# Designing a minibinder for a Paenarthrobacter HTH marR-type domain-containing protein

Target sequence: MGTMPRLVPPNSGWSDSLEIAIQCFGSGPKNMVIAFLQRNPNSFRSEIAEGTGLKAATLQNQIDHLLEWGVIESDIPTDKRGRGRASRYSADSERISLLLDALREYLLGADQLDK

Starting binder sequence: SEEDEELEDYIREMLWEVKQGLDDGDDNFYPLKNPELTKEYLRIFKENKKNKKLSKEVRKRARKMIRRLEKYLQ

Predicted starting complex, target first:
Amino acid sequence: MGTMPRLVPPNSGWSDSLEIAIQCFGSGPKNMVIAFLQRNPNSFRSEIAEGTGLKAATLQNQIDHLLEWGVIESDIPTDKRGRGRASRYSADSERISLLLDALREYLLGADQLDK
Amino acid sequence: SEEDEELEDYIREMLWEVKQGLDDGDDNFYPLKNPELTKEYLRIFKENKKNKKLSKEVRKRARKMIRRLEKYLQ
């Protein structure tokens, strides 16, 4: 999380997954990238930019955060040195589902329903 | 071949990257932020401008970008 100040959570008791979900799914640009990659797996950065309309620098910031959180993945192992390859990106549906579950439970109060 | 496609995709993404920075005048966008990286991009484009494993379109774009980068680095 390198390029912008973090929002202070309104409740310091939030789980890490809930904090990530709020930052991720509360962002139009991040949602645009996720939705594009769900429909277009293994896309190059240039293709994401064209499909979302995001400027290159803005898109890079989104990709950096989404990679850090594991919401998207790159197809290139970091140890593939010796040949230049362009990264292709895909959304991690399983990771996204877990983050959505955390947000759903929080918003619906499901963590307090078994009483 | 798969290796030829990977090289072409790599060069295409590099060309796209530099074009965005130059067209927008954004000296802080990669690779323009780092002069050594920018010179490395220039070297790679020069090495590949006549590489017959690349499509004619990519070779043409590389030659055009060489001229833009040489001017930028002046």

All structures and outcomes here are computed predictions, not laboratory measurements.

## Helix 1 and the following loop

Problem: A variant with binder substitutions Glu13Arg and Phe29Tyr is predicted to bind about as well as the starting sequence. True or false?

Solution: False; it fares far worse, with no reliable pose. In the parent sequence, Glu13 lies against target Phe44 and Ala86 and hydrogen-bonds to Ser46, including its backbone, while Phe29 rests on target Ala56 and Ala57. Arginine near target Arg45 could be repelled, but the two substitutions cannot be judged separately.

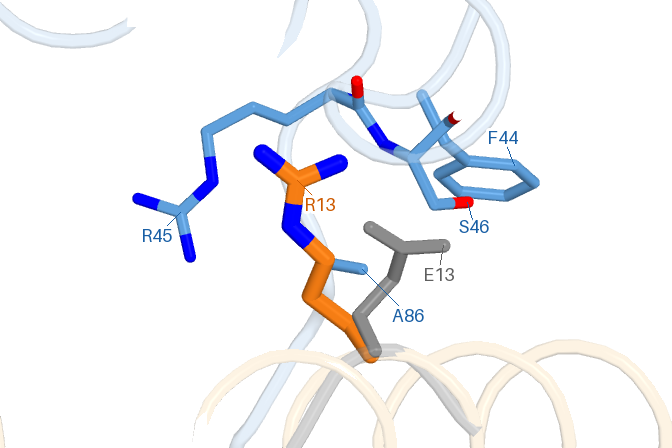
Glu13Arg laid onto the parent pose near target Phe44, Arg45, Ser46 and Ala86, with the old side chain gray, the new one orange and target residues blue. Dashes in these pictures mark polar contacts in a single prediction; a bond that most other predictions lack is treated as absent in the text.

Problem: How do Trp16Tyr and Phe29Val together alter the binder's predicted interaction with the target?

Solution: They diminish it. Tyr16 keeps tryptophan's contacts with target Arg45, Ser46 and Ala49, but neither smaller replacement reaches target Ala56. Binder Glu17 also stops packing against Arg45, although Glu13 gains packing on Ser46. Reduced coverage of Ala56 is a plausible cause.

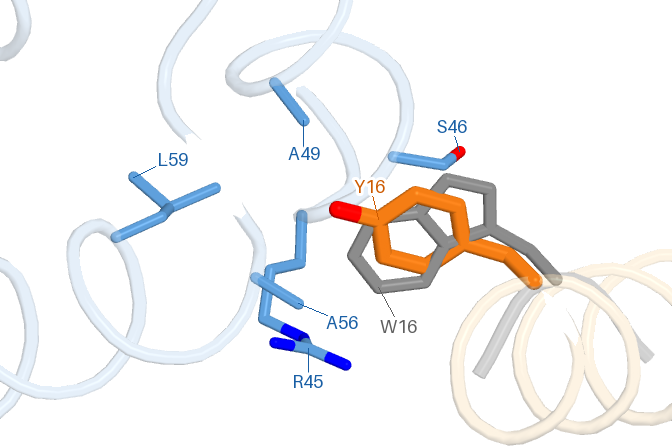
Trp16Tyr beside target Arg45, Ser46, Ala49, Ala56 and Leu59.

## Helix 2 and the contact face of helix 1

Problem: Is the binder's Leu37Asn variant predicted to be better, worse or tied?

Solution: Better, and it becomes the parent sequence. Neither residue at this helix 2 position touches the target steadily. Binder Tyr10 gains packing and a backbone hydrogen bond with target Gly82, so the benefit may be indirect.

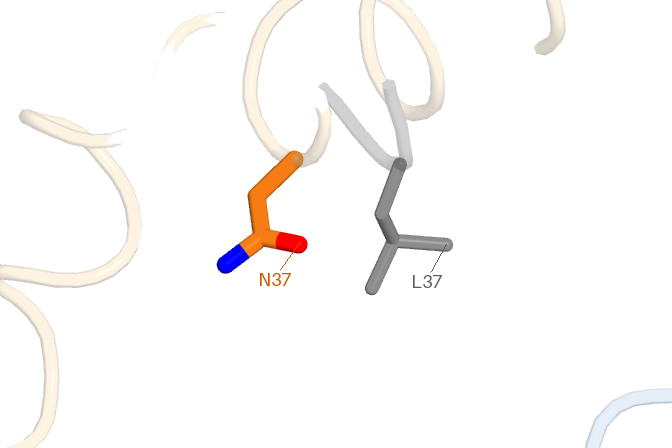
Leu37Asn, with no target residue near enough to draw.

Problem: Relative to the parent sequence, is the Glu13Ile variant expected to bind more tightly or more loosely?

Solution: Far more loosely; the model cannot place it with confidence. Isoleucine has no side-chain oxygen to accept hydrogen bonds from target Ser46 and no charge to complement nearby Arg45. This site appears to need more than nonpolar packing.

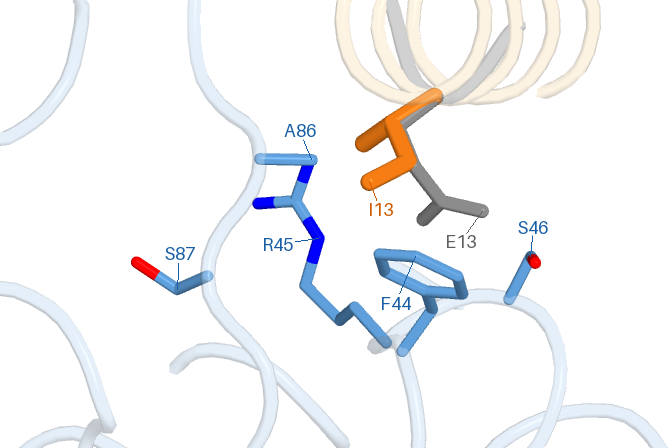
Glu13Ile laid onto the parent pose near target Phe44, Arg45, Ser46, Ala86 and Ser87.

Problem: Adding Tyr10Phe and Tyr30Gly to the binder leaves predicted binding about equal. True or false?

Solution: False; it improves, and both substitutions are carried forward. The ring at position 10 loses its hydroxyl and its contacts with target Gly82, now lying along target Arg83 as well as Gly84 and Arg85. Binder loop position 30 makes no steady contact before or after. This comparison cannot divide the credit.

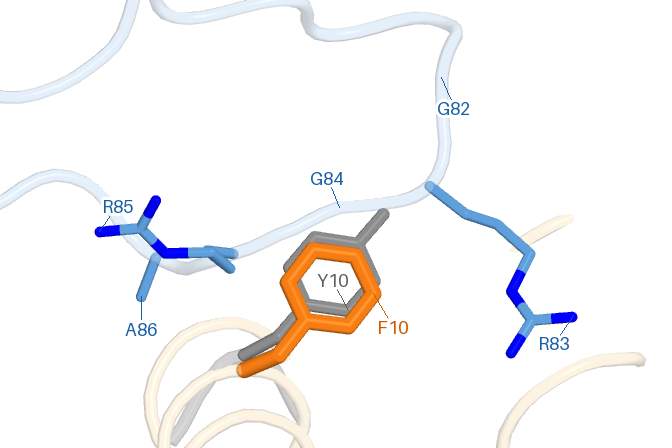
Tyr10Phe beside the target loop from Gly82 to Ala86.

## Contacts with the target's loops and alanine patch

Problem: What do binder substitutions Phe10Tyr and Phe29Met do to the predicted interaction?

Solution: They greatly diminish it. Tyr10 keeps target Gly84 and Arg85 but loses Arg83, while Met29 still touches target Ala56 and Ala57. These modest contact changes do not explain so large a drop.

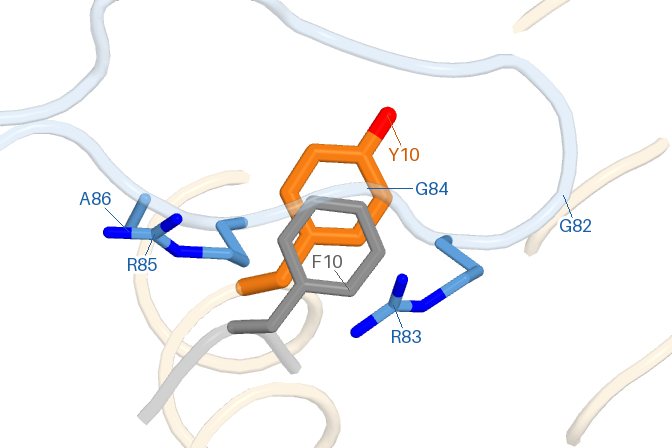
Phe10Tyr against target Gly82, Arg83, Gly84, Arg85 and Ala86.

Problem: Which tag fits the prediction for binder substitution Asp9His: better, worse or tie?

Solution: Tie, so Asp9 stays. Histidine lies against target Phe44 as aspartate does, and binder Glu6 gains a salt bridge to target Arg88. A negative charge at this helix 1 position seems dispensable, perhaps because Glu6 supplies one nearby.

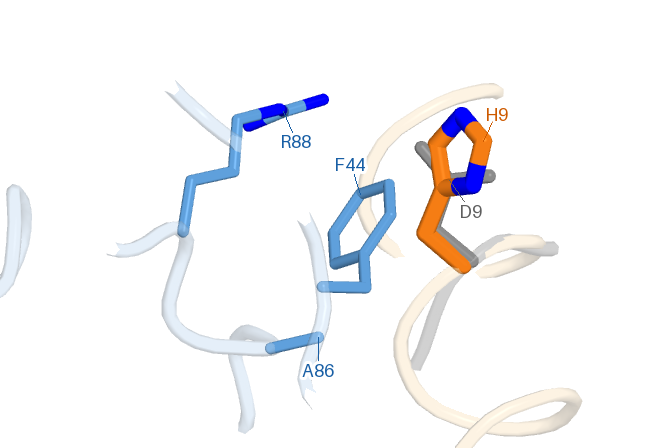
Asp9His beside target Phe44, Ala86 and Arg88.

Problem: With Phe29Met alone, is the binder predicted to be tighter or looser than the parent sequence?

Solution: Looser. Both side chains reach target Ala56 and Ala57, so the difference may lie in the quality of packing. A flat, rigid ring probably covers these small methyl groups better than a flexible chain does.

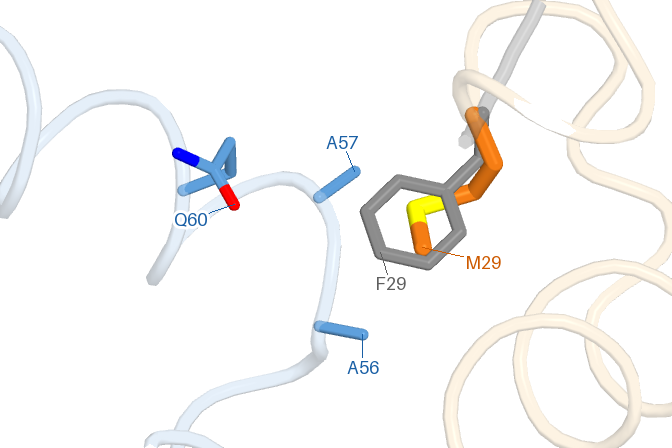
Phe29Met beside target Ala56, Ala57 and Gln60.

Problem: The Glu13Phe variant and the parent sequence have similar predicted affinity. True or false?

Solution: False; the variant is far worse and has no dependable pose. Although target Phe44 is a potential ring partner, phenylalanine cannot reproduce glutamate's hydrogen bonds to target Ser46 and may crowd the site.

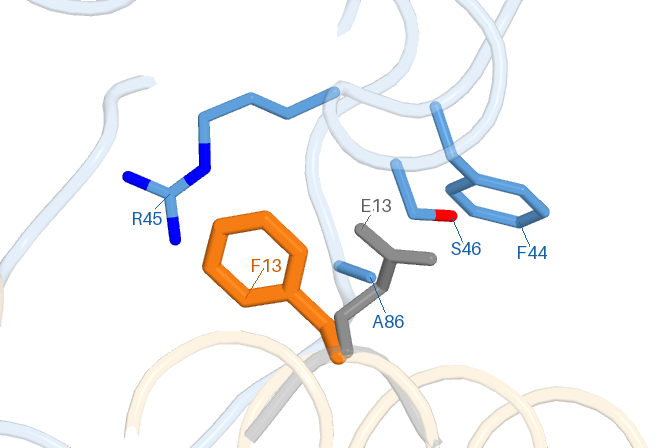
Glu13Phe laid onto the parent pose near target Phe44, Arg45, Ser46 and Ala86.

Problem: How does Phe10Tyr by itself change the binder's modelled interaction?

Solution: It leaves it essentially unaltered, and Phe10 is kept. Tyrosine gives up target Arg83 but still lies on Gly84 and Arg85, so either ring seems to serve. By inference, the earlier gain from Tyr10Phe with Tyr30Gly owes more to Gly30, perhaps through a change in the binder's loop shape.

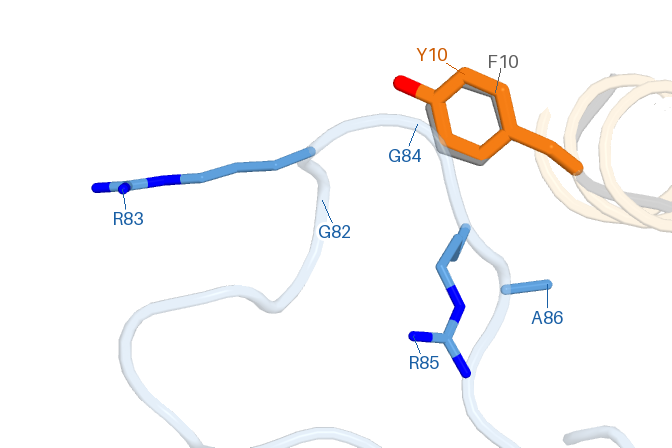
Phe10Tyr alongside the target loop from Gly82 to Ala86.

Problem: Does the binder's Glu13Trp variant come out better, worse or tied in the prediction?

Solution: Far worse, with no trustworthy placement on the target. The bulky indole can donate a hydrogen bond but cannot stand in for a carboxylate as an acceptor. Losing the pairing with target Ser46 and the negative charge is a likely cause.

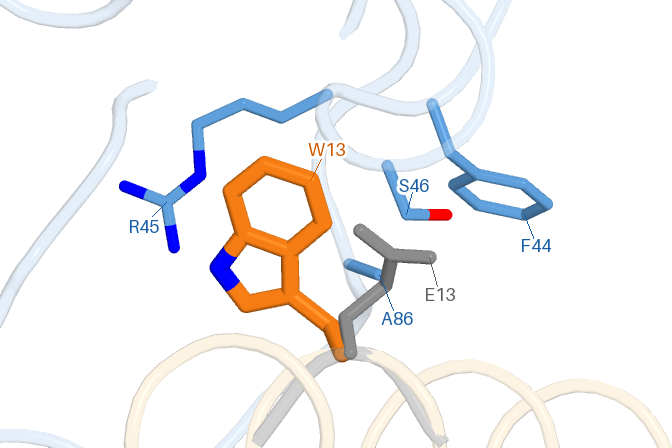
Glu13Trp laid onto the parent pose near target Phe44, Arg45, Ser46 and Ala86.

## The interface rim and helix 3

Problem: Do Asp9Val and Lys33Trp make the binder's predicted grip tighter or looser?

Solution: Much looser. Val9 still meets target Phe44, and binder loop position 33 has no steady target contact with either side chain. Binder Glu17 loses its packing against target Arg45. Valine's poor fit to helices or a disturbed loop could contribute, but the contacts do not settle the cause.

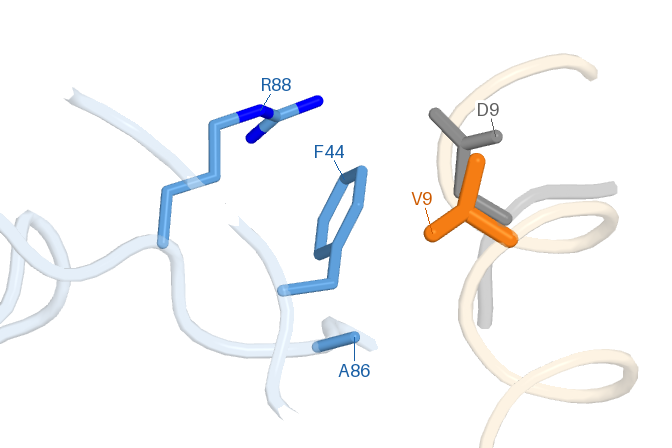
Asp9Val beside target Phe44, Ala86 and Arg88.

Problem: Binder substitution Glu57Lys leaves computed binding about where it was. True or false?

Solution: True, and the parent sequence is retained. This helix 3 position makes no lasting target contact, which probably explains why reversing its charge is tolerated. Binder Phe10 picks up target Gly82 without evident benefit.

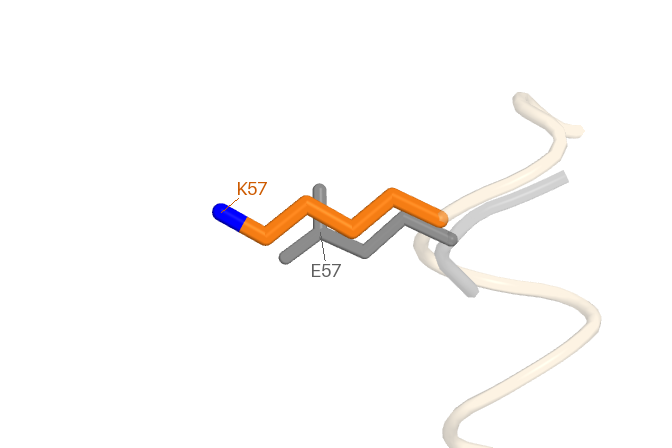
Glu57Lys, with no target residue close enough to show.

## Around target Arg45 and Ala57

Problem: What is the predicted effect of pairing Glu13Asn with Glu17Lys in the binder?

Solution: The interaction is greatly diminished, and the pose becomes uncertain. Asn13 is polar but shorter and uncharged, while Lys17 puts a positive charge where glutamate forms a salt bridge with target Arg45. Losing both acids probably undermines this region, though their separate shares are unknown.

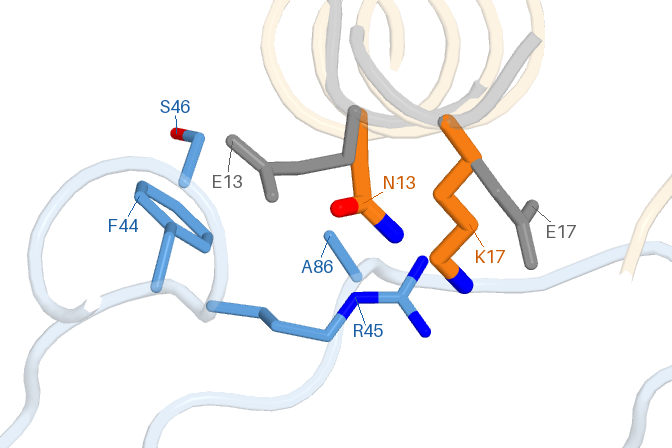
Glu13Asn and Glu17Lys laid onto the parent pose near target Phe44, Arg45, Ser46 and Ala86.

Problem: Is a binder with Glu13Asp and Tyr41Glu predicted to be better, worse or tied?

Solution: Tied, so neither substitution is adopted. The shorter Asp13 loses target Phe44 and the Ser46 hydrogen bonds, but keeps Ala86 and forms a salt bridge with Arg45. Position 41 in binder helix 2 remains without steady contact, and binder Phe29 gains target Gln60. The new salt bridge may compensate, suggesting that position 13 needs a carboxylate more than one particular set of hydrogen bonds.

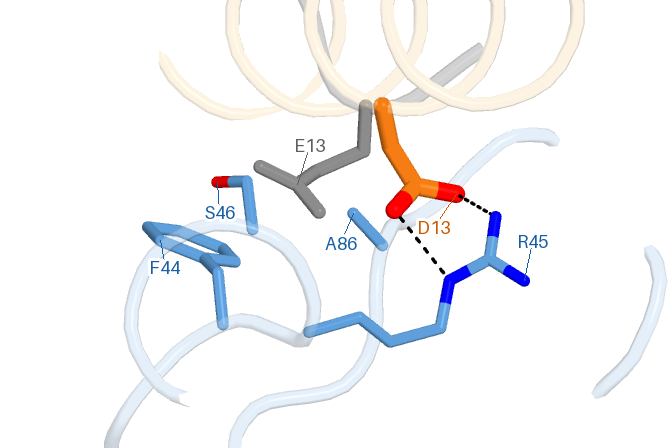
Glu13Asp beside target Phe44, Arg45, Ser46 and Ala86.

Problem: Compared with the parent sequence, is the Asp26Asn and Phe29Leu variant expected to bind more tightly or more loosely?

Solution: Far more loosely. In the parent's loop, Asp26 only grazes target Ala57, while Phe29 covers Ala56 and Ala57. Neither replacement holds a steady contact. Losing the ring would fit the Phe29Met result, but Asn26 may also contribute.

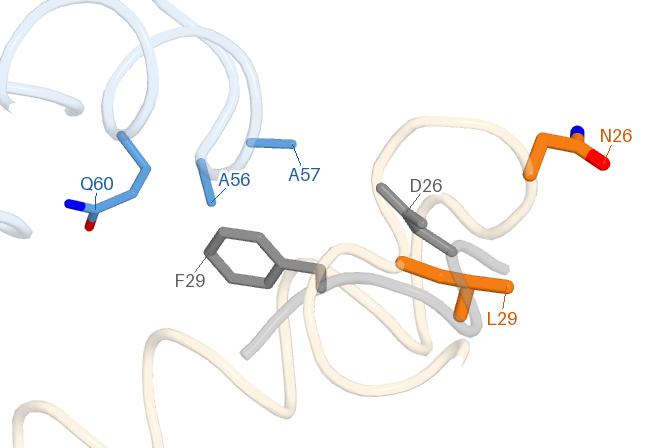
Phe29Leu and Asp26Asn near target Ala56, Ala57 and Gln60.

## The resulting design

The best design carries Tyr10Phe, Tyr30Gly and Leu37Asn. It is predicted to bind far better than the starting sequence, with a confidently modelled interface.

Final binder sequence: SEEDEELEDFIREMLWEVKQGLDDGDDNFGPLKNPENTKEYLRIFKENKKNKKLSKEVRKRARKMIRRLEKYLQ

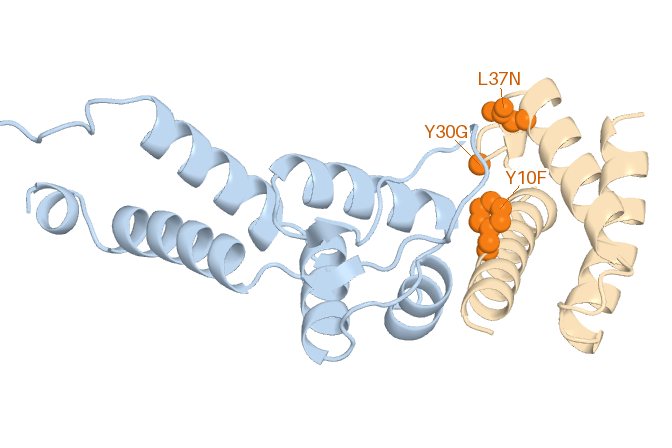
The whole final complex, with the target pale blue, the binder pale orange and side chains that differ from the start as orange spheres.

## What this target wants from a binder

The predictions favor an acid at binder position 13, either glutamate bonded to target Ser46 or, in the one combination tried, aspartate paired with Arg45. Every variant lacking an acid there loses a reliable pose. Binder Glu17 adds a salt bridge to Arg45 and Trp16 spans target Arg45, Ser46, Ala49 and Ala56; both look worth keeping, though neither is tested alone.

Aromatic rings are favored on either side: phenylalanine or tyrosine at binder position 10 against target Gly84 and Arg85, and phenylalanine at position 29 over target Ala56 and Ala57. At the edges, binder Glu6 meets target Arg85, binder Gln20 meets target Ala56, and position 9 accepts aspartate or histidine against target Phe44. Binder Asn37, and probably Gly30, appear to help without steadily touching the target.

The modelling argues against nonpolar or positive side chains at binder position 13, against removing the acids facing target Arg45, and against trading the Phe29 ring for an aliphatic chain.